Student: What chemical problem does this site on Halomonas flagellar protein FliT pose?

Tutor: Its helices mix greasy side chains with acidic and basic ones, so a binder has to cover hydrophobic surface while accommodating the charges beside it. The structures and binding effects here are computed, and would take experiments to confirm.

Student: The target sequence is: MTSLNRGERTVTPIDVLRRYERLCELTRVMRTRAQERAWDELIDLQVHYVESVEKLAKSEKGLSFDIAQAERKVELLEEILENDLEVRQHLVERREVLDRQMQGTRNRQSLEQAYGASGRQRSPIHEL

The starting design, a 93-residue minibinder, is: EEKIFEKLFNHFILIYKYLAKRYVQQILENIKKFHKKPKKGGDDDDDDDDEEFEELEELREELKEAAEEFINNPDEDIFKKLKKIFKKILKIL

The two are predicted to dock like this:
Amino acid sequence: MTSLNRGERTVTPIDVLRRYERLCELTRVMRTRAQERAWDELIDLQVHYVESVEKLAKSEKGLSFDIAQAERKVELLEEILENDLEVRQHLVERREVLDRQMQGTRNRQSLEQAYGASGRQRSPIHEL
Amino acid sequence: EEKIFEKLFNHFILIYKYLAKRYVQQILENIKKFHKKPKKGGDDDDDDDDEEFEELEELREELKEAAEEFINNPDEDIFKKLKKIFKKILKIL
Repeated sequence: MTSLNRGERTVTPIDVLRRYERLCELTRVMRTRAQERAWDELIDLQVHYVESVEKLAKSEKGLSFDIAQAERKVELLEEILENDLEVRQHLVERREVLDRQMQGTRNRQSLEQAYGASGRQRSPIHEL
Repeated sequence: EEKIFEKLFNHFILIYKYLAKRYVQQILENIKKFHKKPKKGGDDDDDDDDEEFEELEELREELKEAAEEFINNPDEDIFKKLKKIFKKILKIL
């Protein structure tokens, strides 16, 4: 009575918990990358984070967990949320840095347009 | 750069709100699933079980309020408050 198609498996509660564990590990890596200010790597990880959460939400629908599984799930969600909050704090700090840098760039560009090289050099607007 | 960063930031916030809802749902389910029912045998006496039951009901209302607050405005202080209420409930159960 074995299924004819191996790719049509029903996701079990154990499978969902493994996905929560992998999601938690992903948030640990994301936290580390944010602490290191490795923004390009964090962006790549965010794509995986979104995809993993979407898959988890779909696979978890309608499943029943026993007591130990439900307790483990709470522990994982708590750590996921803690890591998520820390990454968010780093993103807020990064946004503030970018805002300051863009303000400085605008100021330099304005000065260069008004006084650049005393020759009043102008950027070609059409080549934007 | 700033546009890419803001898109990243917004997606991150949306994921956080979803996971916060999942967390709230799971702790409420756990409380129901693991709830030790008050034993009413010999209920003629003043029993600490009645006071624990009433305290548990108050904590469940506090939990629901904190959970709604957390979902609508997820932040660290509200999260800590939510976890604290949850821990108090688990001690009674």

What does Y23N do in the binder's first helix?

Tutor: It is predicted to impair binding severely. Tyr23 lies against the target's Leu77, Glu78 and Leu81 and hydrogen-bonds to Glu78. Asparagine still reaches both leucines but loses Glu78, and contacts elsewhere fall away. Probably it is too small and polar to replace the ring.

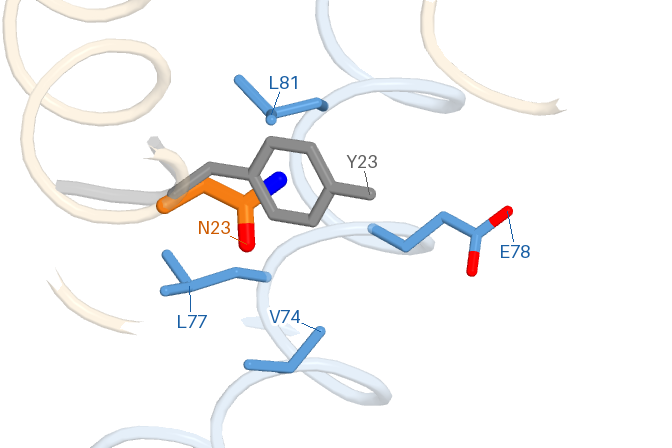
Y23N beside target Val74, Leu77, Glu78 and Leu81, with the old side chain gray, the new one orange and target residues blue. The close-ups each come from a single predicted structure, whose polar contacts are dashed; the text goes by what most predictions agree on, which may be fewer bonds.

Student: And I4L, near the start of that helix?

Tutor: Predicted binding is about the same. Leucine rests on the target's Ile43, which isoleucine only grazes, but that brings no evident benefit.

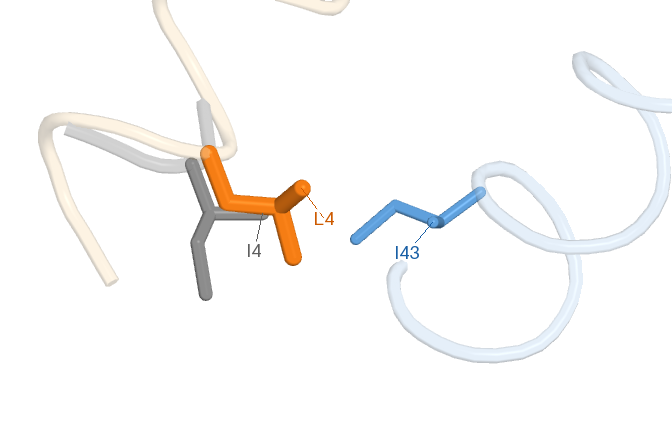
I4L beside target Ile43.

Student: What about L14G?

Tutor: It is predicted to leave binding essentially unchanged. Neither leucine nor glycine keeps a lasting contact with the target, which may explain the tolerance.

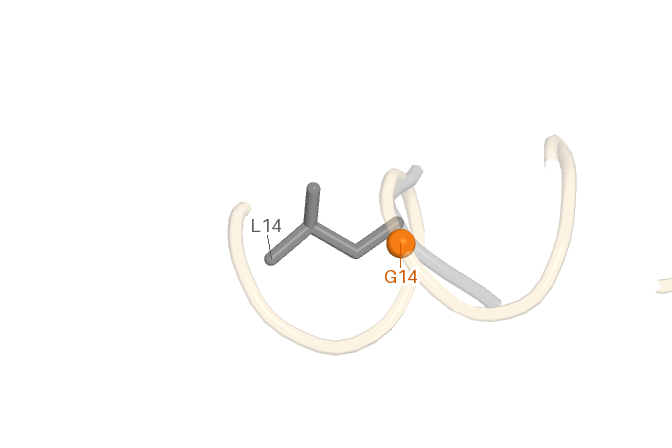
L14G, with no target residue near enough to draw.

Student: How does E6S+L19M+Q26Y fare?

Tutor: This mutant is predicted to impair binding greatly. Ser6 loses the salt bridge to target Arg95, and Met19 keeps target Val53 but loses Tyr49. Gln26 hydrogen-bonds to the target's Lys73 and touches Val74; tyrosine gives up both for hydrogen bonds to target Tyr20 and Glu60. Any of these mutations could be responsible.

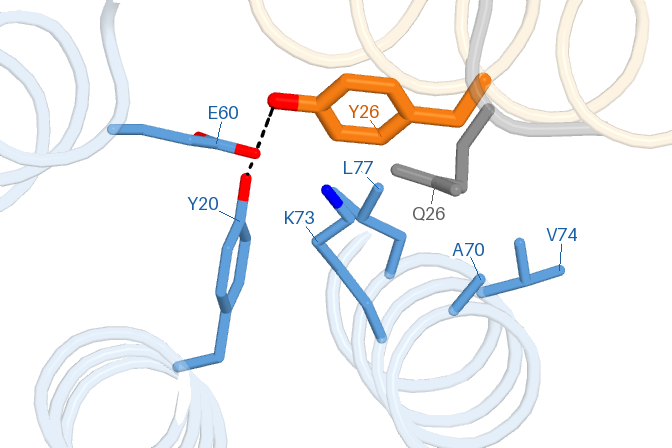
Q26Y among target Tyr20, Glu60, Lys73, Val74 and Leu77.

Student: What happens with F12Y+N30K+F34P?

Tutor: Little change in binding is predicted. Phe12 nestles among target residues including Met30, Tyr49, Val87 and Leu91, whereas tyrosine retains only Asp84 and Arg88. Lys30 trades a hydrogen bond to the backbone of target Ala70 for a salt bridge with Glu71, and Pro34 leaves target Ile67 and Glu71. Gains may offset losses.

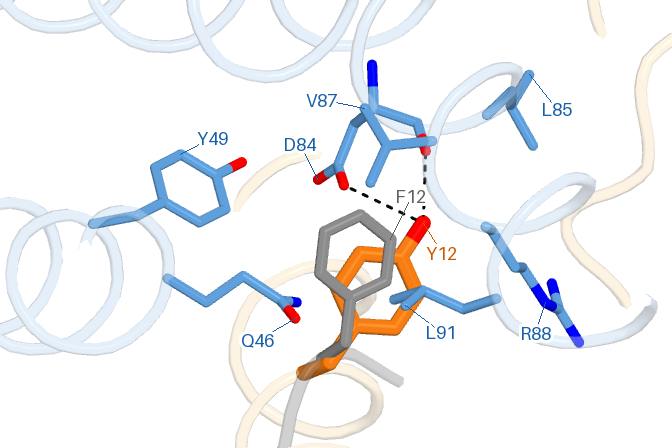
F12Y among target Gln46, Tyr49, Asp84, Val87, Arg88 and Leu91.

Student: And F9L+I15F+R22Y?

Tutor: Together they are predicted to impair binding. Leu9 loses target Val92, while Phe15 keeps isoleucine's partners. Tyr22 replaces the salt bridge to target Glu60 with hydrogen bonds to Glu60 and Tyr20. Losing that charge pair may matter, but no mutant isolates it.

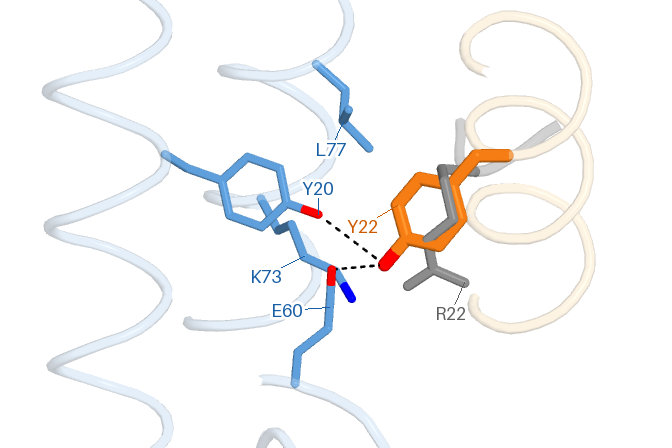
R22Y near target Tyr20, Glu60, Lys73 and Leu77.

Student: What about H11G+R22K+D75N?

Tutor: This combination is predicted to improve binding, and becomes the working design. Lys22 preserves the salt bridge to target Glu60 and adds packing on Leu77, though it remains near the positive Lys73. Gly11, like histidine, only skims target Gln46, and Asn75, in a loop, loses a faint touch on target Leu85. The lysine is a plausible contributor, but the credit belongs to the set.

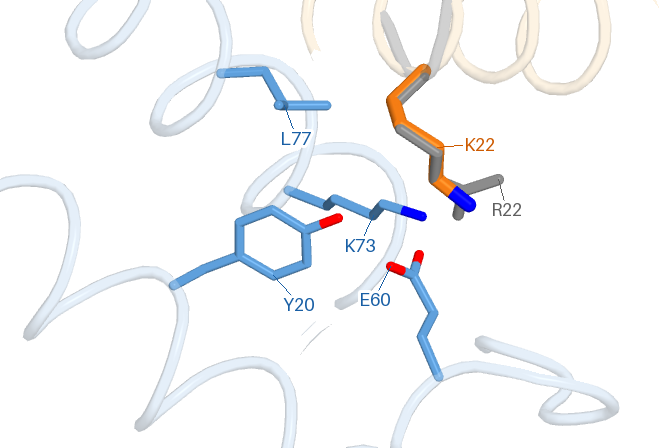
R22K near target Tyr20, Glu60, Lys73 and Leu77.

Student: What does I13Y do on that background?

Tutor: Binding is predicted to hold steady. Tyrosine leans on target Arg88, which isoleucine hardly reaches, but the added contact is not enough to change the working design.

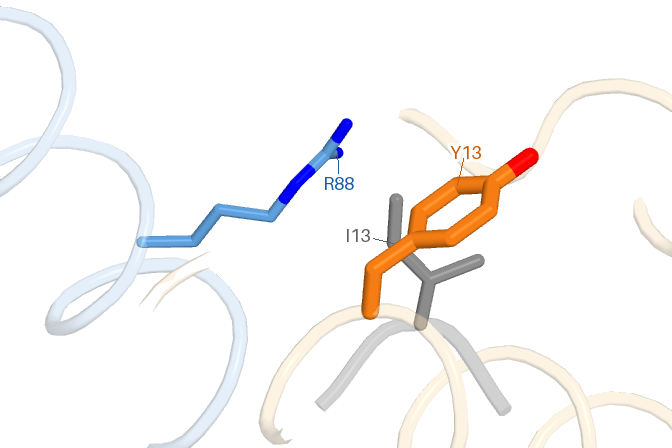
I13Y beside target Arg88.

Student: And F5G?

Tutor: No real change in binding is predicted. Phe5 covers the target's Leu91, Arg94 and Leu98, and glycine abandons them all. Small gains appear elsewhere, but the contacts don't really explain this tolerance.

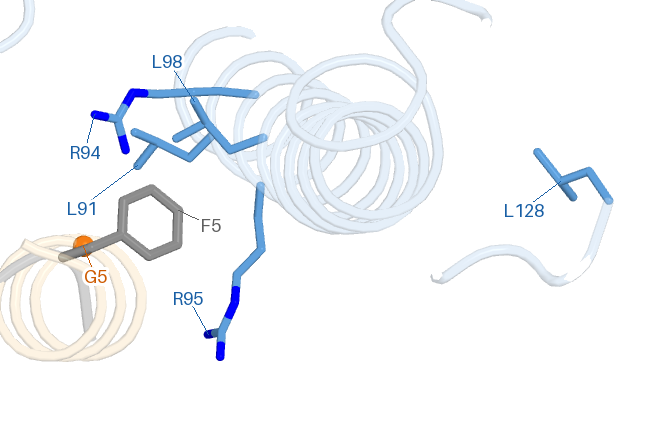
F5G near target Leu91, Arg94, Arg95 and Leu98.

Student: How about F34K?

Tutor: Again, predicted binding stays level. The ring sits against target Ile67 and Glu71, while lysine merely brushes them. As the earlier proline hinted, this packing seems dispensable.

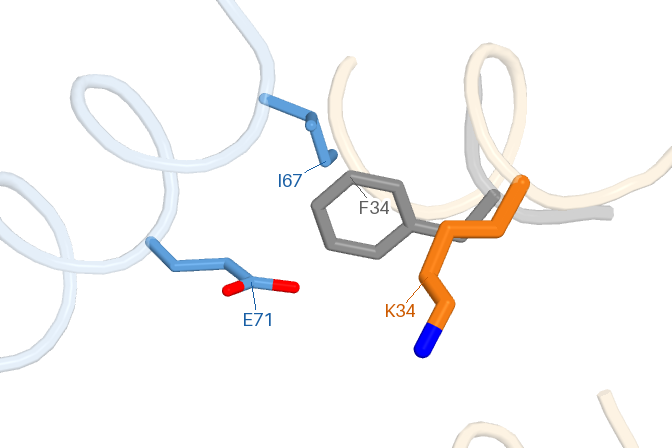
F34K beside target Ile67 and Glu71.

Student: What does E76L do in the binder's third helix?

Tutor: It is predicted to make little difference to binding. Glu76 touches target Leu85 and hydrogen-bonds to Gln89. Leucine loses that bond but lies against the target's Glu82, Leu85 and Glu86, perhaps an even exchange.

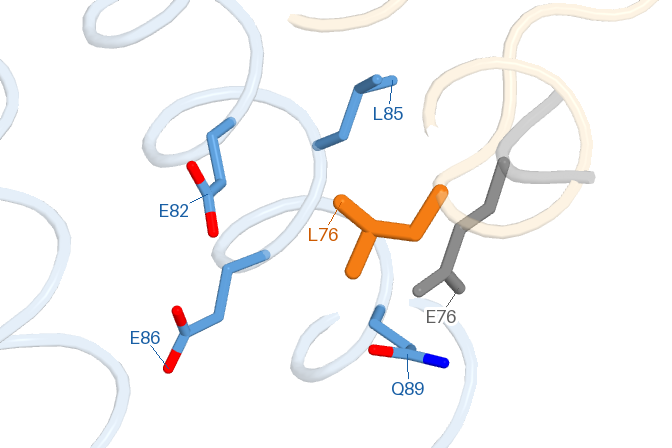
E76L near target Glu82, Leu85, Glu86 and Gln89.

Student: And F9L+Q26Y+E76K?

Tutor: That mutant is predicted to impair binding sharply. Leu9 keeps target Leu91 and Val92 and adds Arg88 and Arg95, while Lys76 loses the bond to target Gln89. Tyr26 again turns to target Tyr20 and Glu60, and the binder's Lys22 loses its salt bridge with Glu60. The ring may be crowding out that pair. Both mutants containing Q26Y do badly, though it is never tested alone.

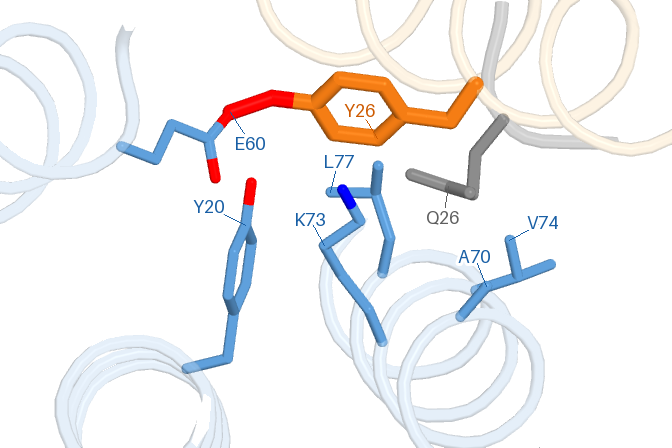
Q26Y among target Tyr20, Glu60, Lys73, Val74 and Leu77.

Student: What about Y16R, back in the first helix?

Tutor: It is predicted to improve binding, and joins the working design. Tyr16 rests on the target's Leu81, Asp84 and Leu85. Arginine lets go of Leu81, lies along Leu85 and Arg88, and forms a salt bridge with Asp84. That pairing likely outweighs having the positive Arg88 close by. The binder's Leu19 also picks up contact with target Tyr49 and Val53.

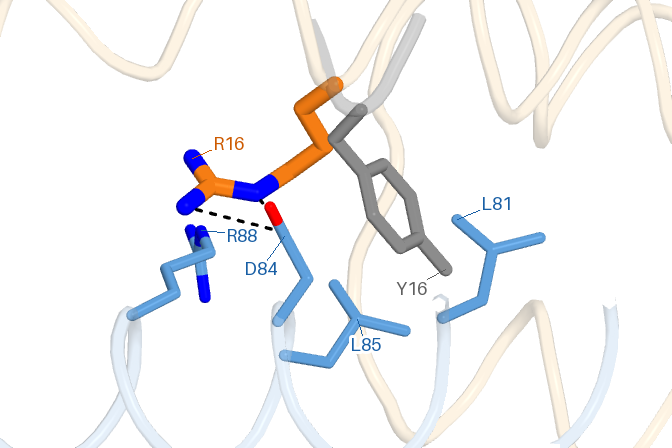
Y16R near target Leu81, Asp84, Leu85 and Arg88.

Student: How does F12L compare with that design?

Tutor: The prediction is for similar binding. Leucine keeps target Gln46 and Tyr49 but no longer reaches Met30, Leu42, Val87 or Leu91. The contacts don't explain why that costs so little.

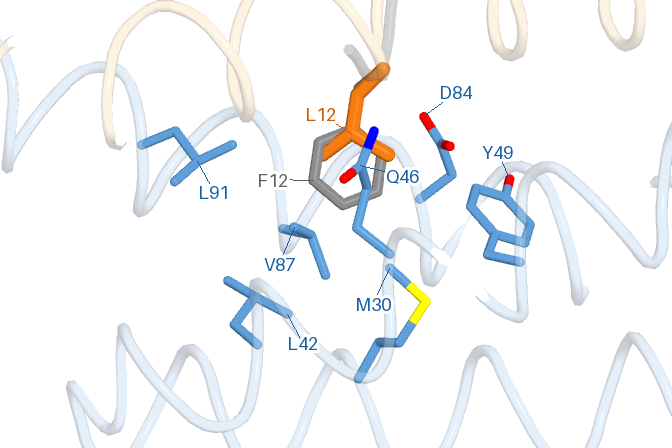
F12L among target Met30, Leu42, Gln46, Tyr49, Val87 and Leu91.

Student: And F5I+Q26S+K83R?

Tutor: These are predicted to leave binding much as it is. Ile5 swaps target Leu98 for Trp39, Ser26 loses the hydrogen bond to target Lys73, and Arg83, in the third helix, loses the salt bridge to target Glu82. Since serine is tolerated here, any trouble with Tyr26 probably comes more from its bulk than from the missing bond.

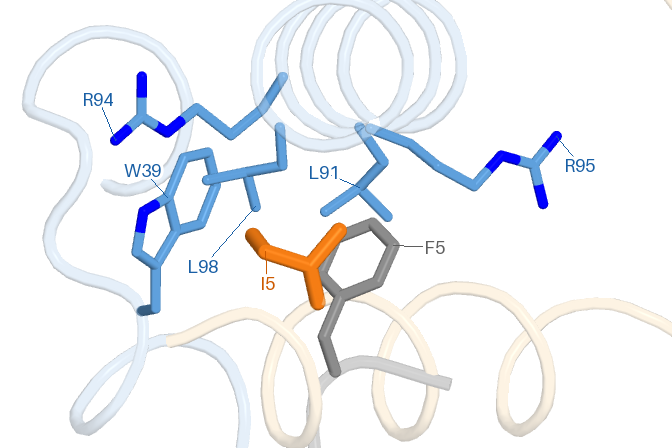
F5I near target Trp39, Leu91, Arg94, Arg95 and Leu98.

Student: What about G11E+R16D+Y23F?

Tutor: Predicted binding hardly moves. Glu11 only grazes target Val50. Asp16 reverses the charge pattern, pairing with target Arg88 while sitting near the negative Asp84, so either charge can apparently find a partner. Phe23 covers target Leu77, Glu78 and Leu81 without a hydrogen bond. That suggests asparagine mainly lacks the ring, although the accompanying mutations could mask a cost.

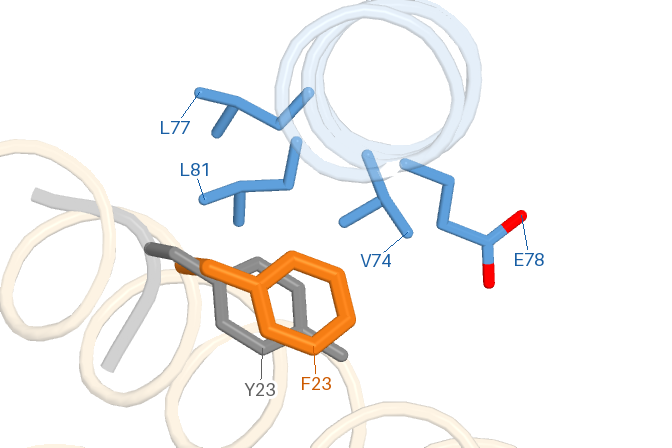
Y23F beside target Val74, Leu77, Glu78 and Leu81.

Student: Which design comes out best overall?

Tutor: The one carrying H11G+Y16R+R22K+D75N. It is predicted to improve binding over the start, and its interface is modelled with confidence.

Its sequence is: EEKIFEKLFNGFILIRKYLAKKYVQQILENIKKFHKKPKKGGDDDDDDDDEEFEELEELREELKEAAEEFINNPNEDIFKKLKKIFKKILKIL

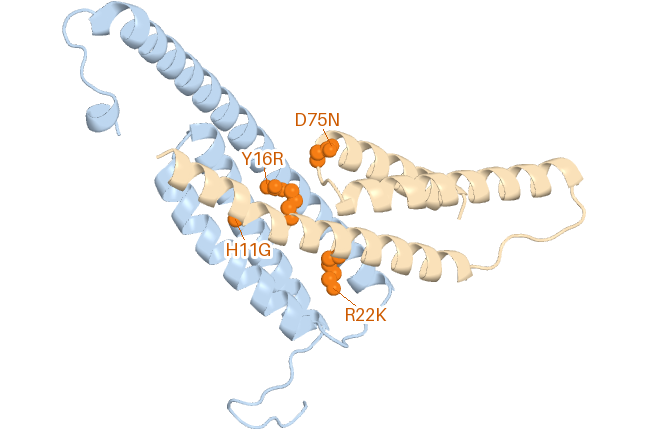
The final complex, with the target pale blue, the binder pale orange and side chains that differ from the start as orange spheres.

Student: So what does this target want from a binder?

Tutor: The predictions favor a long helix laying hydrophobic side chains along the site. Binder Phe9, Phe12, Ile15 and Leu19 cover the stretch from target Val92 and Leu91 to Tyr49 and Val53, with Phe79 and Phe86 adding cover from the third helix. Yet many contacts need not mean a strict requirement: position 12 accepts leucine, and positions 5 and 34 can lose their rings.

The clearer preferences are an aromatic ring at binder position 23, over target Leu77 and Leu81, and a charged side chain at 16, with arginine the best-supported partner for target Asp84. More tentatively, the predictions favor a positive residue at 22 facing target Glu60, and a modest polar one at 26. They argue against asparagine at 23 and, with less certainty, against tyrosine at 22 or 26.